Researcher: The target is a nucleoside triphosphate pyrophosphohydrolase from Roseobacteraceae: MTTTYEEFSGAKIALIEGTRVVTYLRDNKPEIPFPGLWDLAGGGQENSETPEQCALRETKEEFGLDIDASRVVWRERCQAFTDTTKHSYFLVAHITPTEIATICFGDEGQYWQMMEIEAFLSHPKAIPQLQERLARFLSSQNC

The starting antibody Fv, numbered sequentially along each chain, is: VH: QVQLLESGAVLARPGTSVKISCKASGFDFLYYFMHWVKQRPGQGLEWIGGNFFAKGVEMYDPKFQGRVTITADTSTSTVFMELSSLRSEDTAVYYCARSWEGVLDYWGQGTLVTVSS VL: DIQMTQSPSSLSASVGDRVTITCKASQDIDILLSWYQQKPEKAPKSLIYYADVLLDGVPSRFSGSGSGTDYTLTISSLQPEDFATYYCLQSFEYPRTFGGGTKVEIK

In silico complex, binder last:
């Protein structure tokens, strides 16, 4: 078994139930990136995590959801925008209505909601690279 | 190879409508945001609108809202833009473009629409 | 709507010169800015996205920088083929908005 550690910027995950995705509204602070925009779960790499470990750790921290890595159905390696010398990852997992009912939103962000995917994709105040990355996942589902 | 091939130049009278086309090849245009951009003679670039056809998502610049309709024919992989109630200031080259990671990475060759009184 | 103010509107320079073009956004756009080159009677060509990442095939003499509201495109050593008009585009929100353009003329 050979595992190459990769230093990456971070991982985002679309947690999808039916036609909806878990979103949250970022704090409206001028010192952070994308203030006041709709965002998906995820964040920066800590320690020697894999992209799945990173996104799922952030999911637990931000939403109180324990999702096993086997639930991840999509993984895209992308150009990072927070450090353009690195890559970032975009992931997708499906969740259940029971899991949604257990969500306990943390302190980062204003509030969360299940947003219709079509609404997220057209939202004028959603993080635009996440709109396009989610669109690419949707394309892959036509195979 | 990604290509966007637009329809030929059009001469139109004020008050009428024009419908121009953009044929996509080398990619599945339904799953990319597709944009239209206007350029008046000697002027800069102006964004008109964009669509994500797979999910019926559409956005238009307010300046064009109500006069522009963007549609697609999946059987021919073609995007259409129809502009109604034409005015002389609609004389311009109209480009279709594909968006990737926020950049318009592939462009059509442009369609000249001339509105003459 | 986000306004993009591009300067200068035109400039003249000699082959080999360092050329700098700026775009200023009316609000923070978090590096969601791309640069385009347009030669006469041609469609625009994308050069840079995410403010500083070169598209494949773009010569290394082109570079981008900036953050927040202030962004620059630099051509480190101007070549005759760089005669063109350059545009920035913000992709932070809809509607998308272009800068007014900078025409680069070579003496």

Modeller: All structures and effects here are model predictions, untested by experiment.

Researcher: The first step combines VH S99->K and VH E101->P in CDR-H3. Is this variant predicted to bind more strongly?

Modeller: No, it is predicted to bind far more weakly. VH S99 hydrogen-bonds to target E132, while VH E101 forms salt bridges with target R133 and R136 and a backbone hydrogen bond to E132. Proline has neither the charge nor a backbone NH, but the variant has no reliable pose, and this step cannot separate the mutations. Neither is kept.

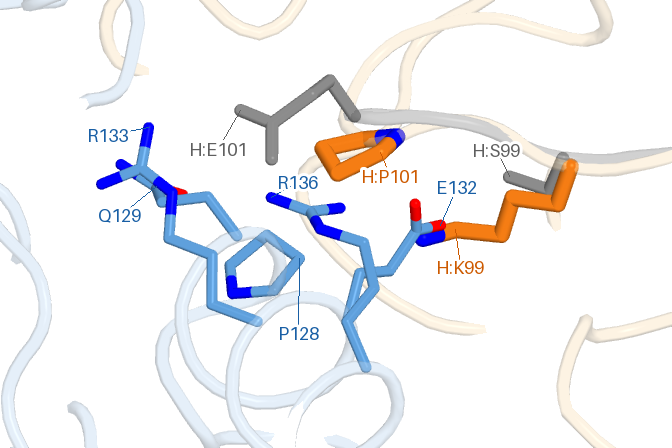
VH S99->K and E101->P are overlaid on the earlier pose near target E132, R133 and R136, with old side chains gray, new ones orange and target residues blue. In every panel, a dashed line is a polar contact in that particular model; only those that persist from model to model count as bonds in the text.

Researcher: Would VL F92->P in CDR-L3 hurt the modelled grip?

Modeller: Yes, predicted binding weakens greatly, so F92 stays. Its ring rests against target F34 and L37. Proline probably covers less of this hydrophobic patch and may distort the loop, though the variant's placement is uncertain.

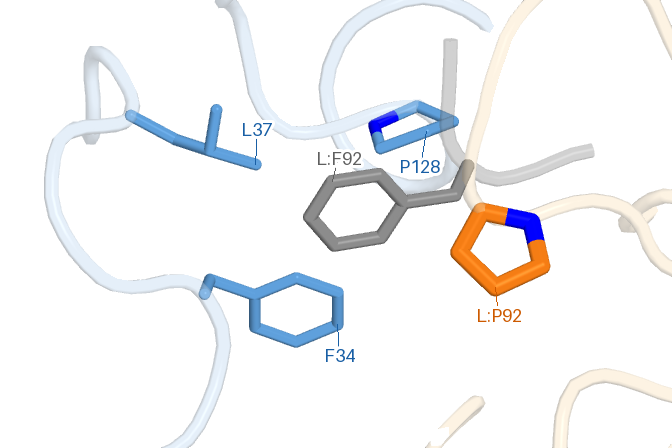
VL F92->P is shown with target F34, L37 and P128.

Researcher: Does VH E101->Q alone outperform the running best in predicted binding?

Modeller: No, it underperforms badly and is dropped. Glutamine has glutamate's shape but cannot form salt bridges with target R133 and R136. No dependable pose emerges, yet losing the charge would explain both this result and the one with proline.

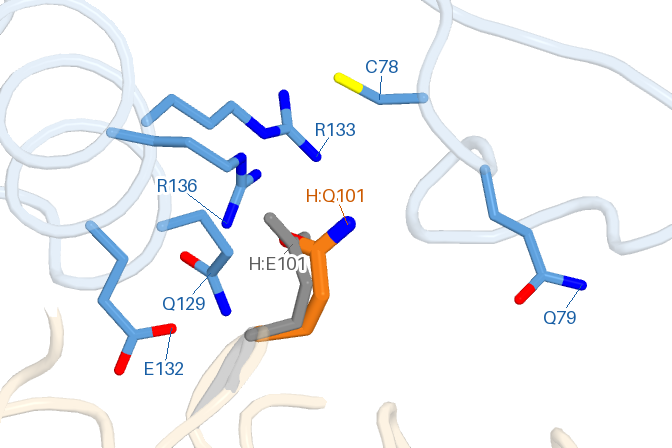
VH E101->Q is shown with target E132, R133 and R136.

Researcher: Is it true that VH G102->A in CDR-H3 would leave predicted binding unaffected?

Modeller: No, it would rise sharply, and this becomes the running best. Alanine keeps glycine's backbone hydrogen bond to target E132 and adds a methyl group against P128, plausibly filling a gap and steadying the loop. Elsewhere, VL Y94 gains contact and a backbone hydrogen bond with target P124, and VL E93 nestles against K125, while VL F92 loses F34.

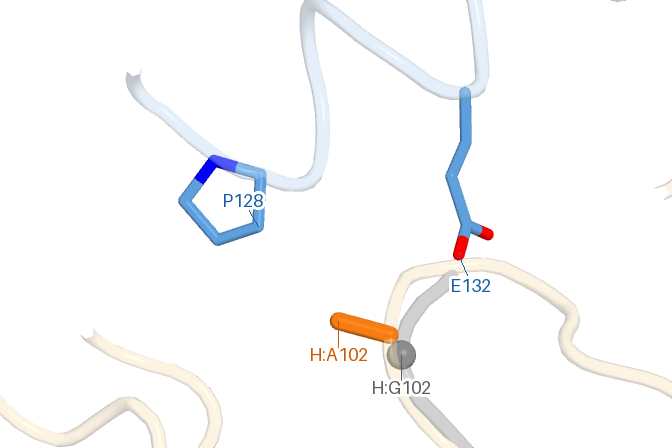
VH G102->A is shown with target P128 and E132.

Researcher: True or false: VL L32->K in CDR-L1 would boost predicted affinity.

Modeller: False; it falls steeply, so leucine stays. VL L32 lies against target F34 and P128. Burying a charge between these nonpolar rings is likely costly, although the lysine variant cannot be placed with confidence.

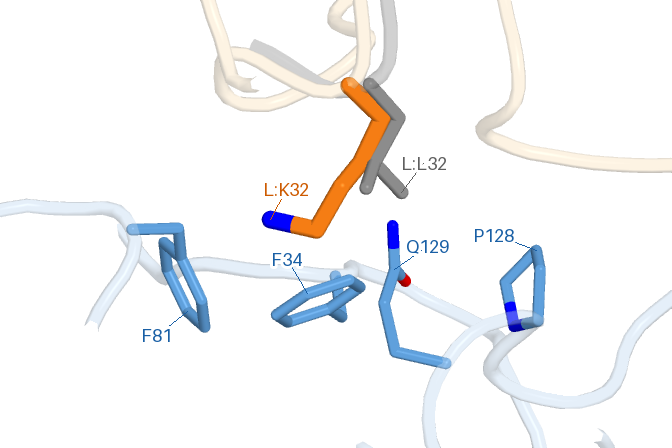
VL L32->K is shown with target F34, F81, P128 and Q129.

Researcher: Can I order VH S99->K alone without expecting to lose binding?

Modeller: No, predicted binding drops heavily, and serine stays. Lysine might seem a natural partner for target E132, but serine already hydrogen-bonds to it, and the longer side chain may not fit. Without a trustworthy pose, that remains an inference.

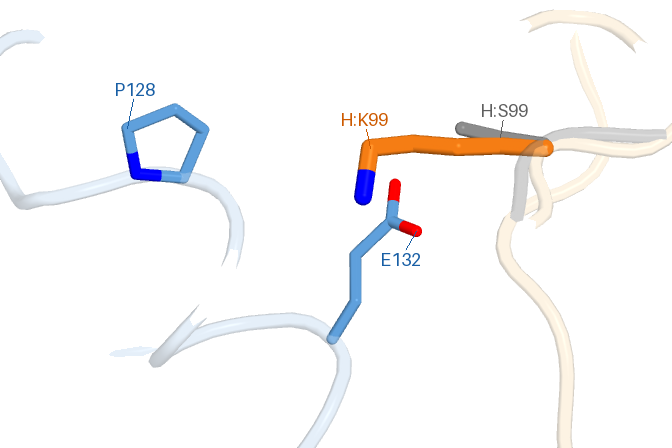
VH S99->K is overlaid on the earlier pose near target P128 and E132.

Researcher: Is the VH Y31->H variant, in CDR-H1, predicted to bind more strongly?

Modeller: Yes, it appears stronger and becomes the running best. Tyrosine touches target S139 and S140, histidine only S139, and VH L30 loses a backbone hydrogen bond to S139. Those losses don't explain the gain, though a smaller polar ring may suit this serine-rich helix end.

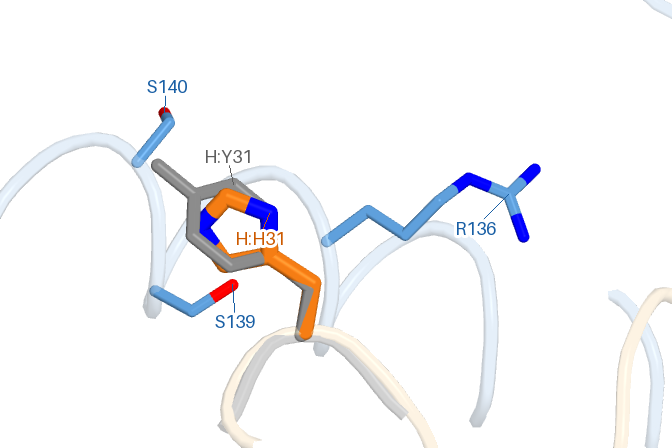
VH Y31->H is shown with target R136, S139 and S140.

Researcher: Would VL V53->L in CDR-L2, together with VL Y94->K in CDR-L3, hurt the modelled grip?

Modeller: No, the pair is predicted to improve it, and both join the running best. Leucine touches target Q79 and T84, as valine does. Lysine retains tyrosine's contact and backbone hydrogen bond with target P124 and adds a hydrogen bond to Q131. VH A54 also gains target S139, while VL Y49 loses Q79. The new bond may help, but neither mutation can be credited alone.

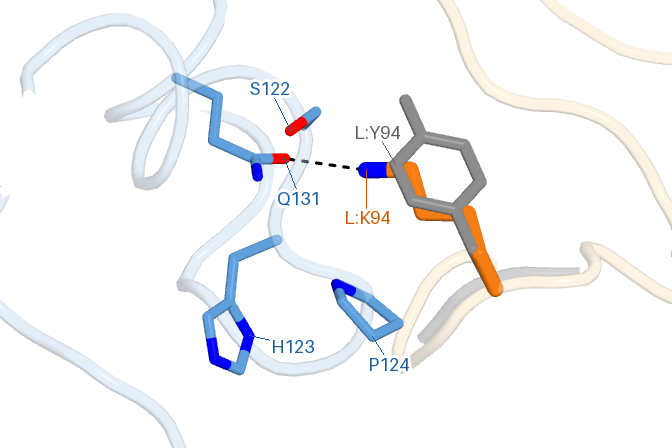
VL Y94->K is shown with target S122, H123, P124 and Q131.

Researcher: Does VL D52->N in CDR-L2 outperform the running best in predicted binding?

Modeller: No, they perform alike, so aspartate stays. Both residues only graze target T84, which suggests the charge matters little here.

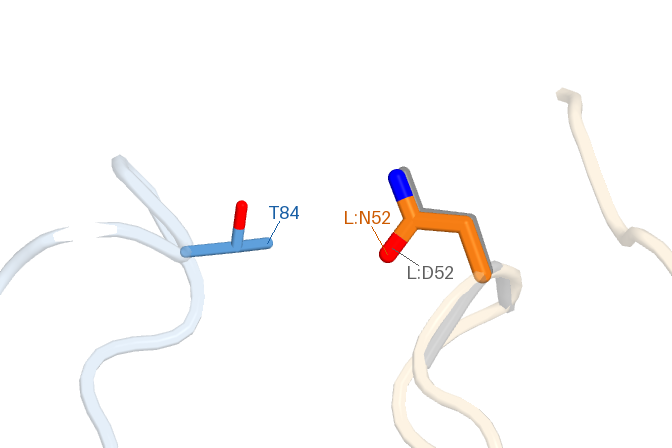
VL D52->N is shown with target T84.

Researcher: Is it true that VL D30->Q in CDR-L1 would leave predicted binding unaffected?

Modeller: No, it would drop sharply, so aspartate stays. Both residues touch target P33 and hydrogen-bond to the F34 backbone, and glutamine adds contact with F34 and P35. However, VH A54 loses target S139, VL Y50 loses Q129 and VL F92 loses P35. The longer, neutral side chain may shift the binder, giving up more than it gains.

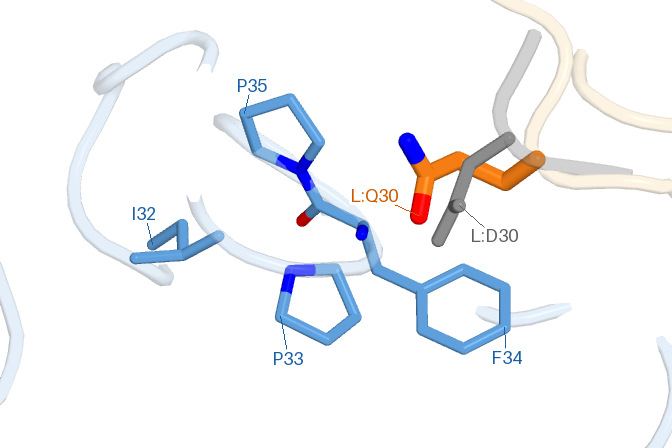
VL D30->Q is shown with target I32, P33, F34 and P35.

Researcher: True or false: VH K55->M in CDR-H2 would boost predicted affinity.

Modeller: False; it stays level, and lysine is retained. Methionine keeps lysine's contact with target L138 and also reaches I117 and E118. Either long side chain can apparently cover the leucine, and the extra contacts bring no clear benefit.

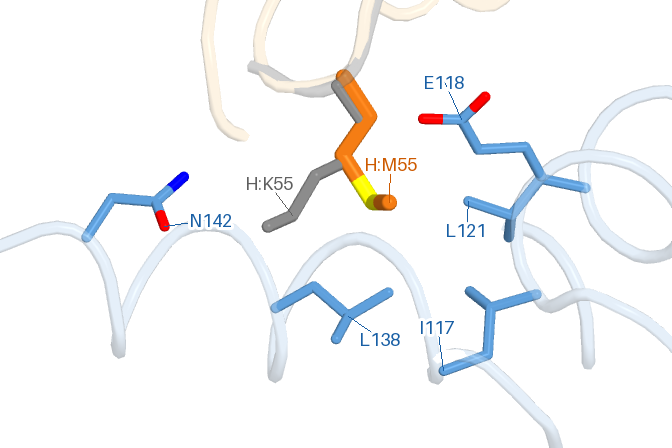
VH K55->M is shown with target I117, E118 and L138.

Researcher: Can I order VL E93->L in CDR-L3 without expecting to lose binding?

Modeller: No, predicted binding drops a great deal, so glutamate stays. Both residues touch target K125, but only glutamate complements its charge, and the two form a salt bridge in the starting design. VH A54 also loses target S139, VH A102 loses P128 and VL F92 loses P35, suggesting a wider loosening.

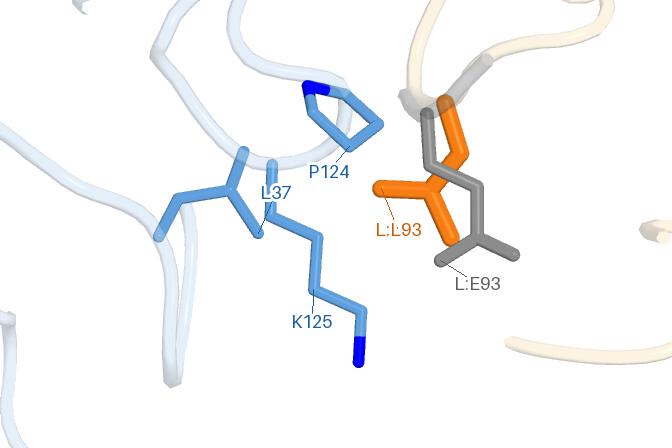
VL E93->L is shown with target L37, P124 and K125.

Researcher: Is the variant pairing VL D30->Q with VL I31->G in CDR-L1 predicted to bind more strongly?

Modeller: No, it appears weaker, and neither is kept. Glutamine again spreads across target P33, F34 and P35, while glycine gives up isoleucine's contact with F81. VL Y50 gains target Q79, but VH A54 loses S139 and VL F92 loses P35. The drop is milder than with glutamine alone, perhaps because glycine lets the loop adjust.

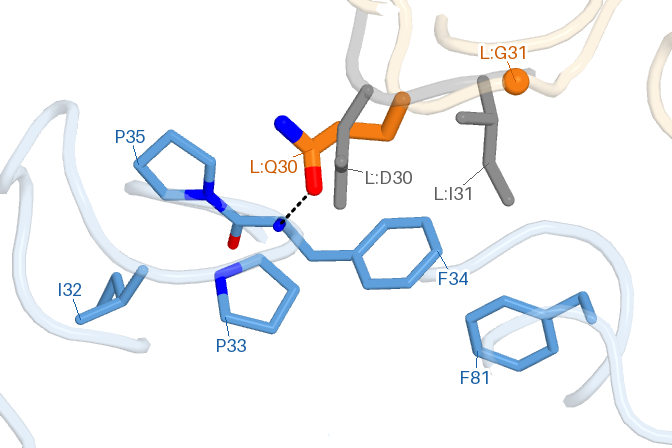
VL D30->Q and I31->G are shown with target P33, F34, P35 and F81.

Researcher: Would VH K55->M together with VL D52->N hurt the modelled grip?

Modeller: No, predicted binding holds steady, and the running best is unchanged. Methionine again adds target I117 and E118 to L138, asparagine only brushes T84, and VL Y50 loses Q129. The mutations look as neutral together as apart.

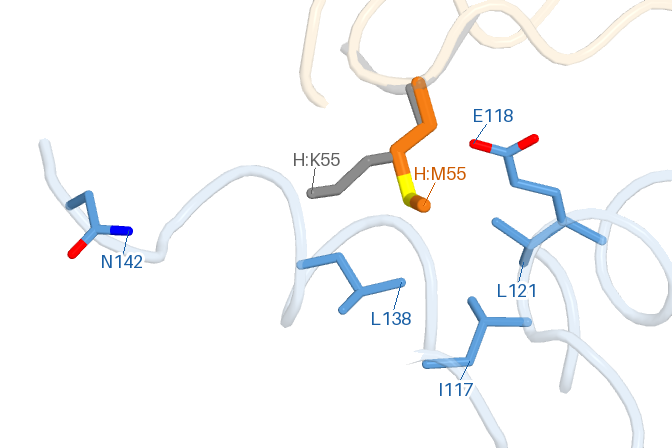
VH K55->M is shown with target I117, E118 and L138.

Researcher: Which design is best overall?

Modeller: The one carrying VH Y31->H, VH G102->A, VL V53->L and VL Y94->K. It has a confidently modelled interface and is predicted to bind far better than the start: VH: QVQLLESGAVLARPGTSVKISCKASGFDFLHYFMHWVKQRPGQGLEWIGGNFFAKGVEMYDPKFQGRVTITADTSTSTVFMELSSLRSEDTAVYYCARSWEAVLDYWGQGTLVTVSS VL: DIQMTQSPSSLSASVGDRVTITCKASQDIDILLSWYQQKPEKAPKSLIYYADLLLDGVPSRFSGSGSGTDYTLTISSLQPEDFATYYCLQSFEKPRTFGGGTKVEIK

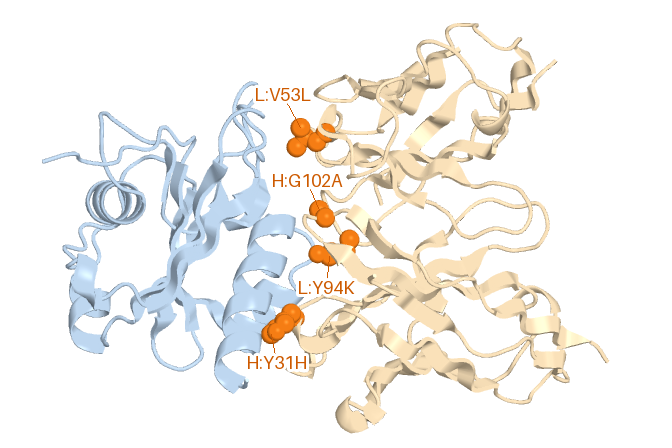
The final complex shows the target in pale blue, the binder in pale orange and the changed side chains as orange spheres.

Researcher: What does this target want from a binder?

Modeller: The predictions favor a close polar fit to the helix bearing target E132, R133 and R136. That means a small serine at VH 99, a negative charge at VH 101, and alanine at VH 102 to meet P128. In the final model, VL R96 also forms a salt bridge with E132, and VH H31 hydrogen-bonds to S139.

They also favor hydrophobic side chains at VL 32 and VL 92 against target F34, P128, P35 and L37, a short aspartate at VL 30, and glutamate at VL 93 beside K125. VL L53 and K94 are supported only as a pair. VH F33 and F52 cover target L121 and A135, though neither is varied here, while VH 55 and VL 52 tolerate the swaps tried.

The predictions argue against neutralizing VH E101 or VL D30 and E93, putting lysine at VH 99 or VL 32, or placing proline at VL 92. Extra contacts at one position are no guarantee of better predicted binding, especially when others slip away.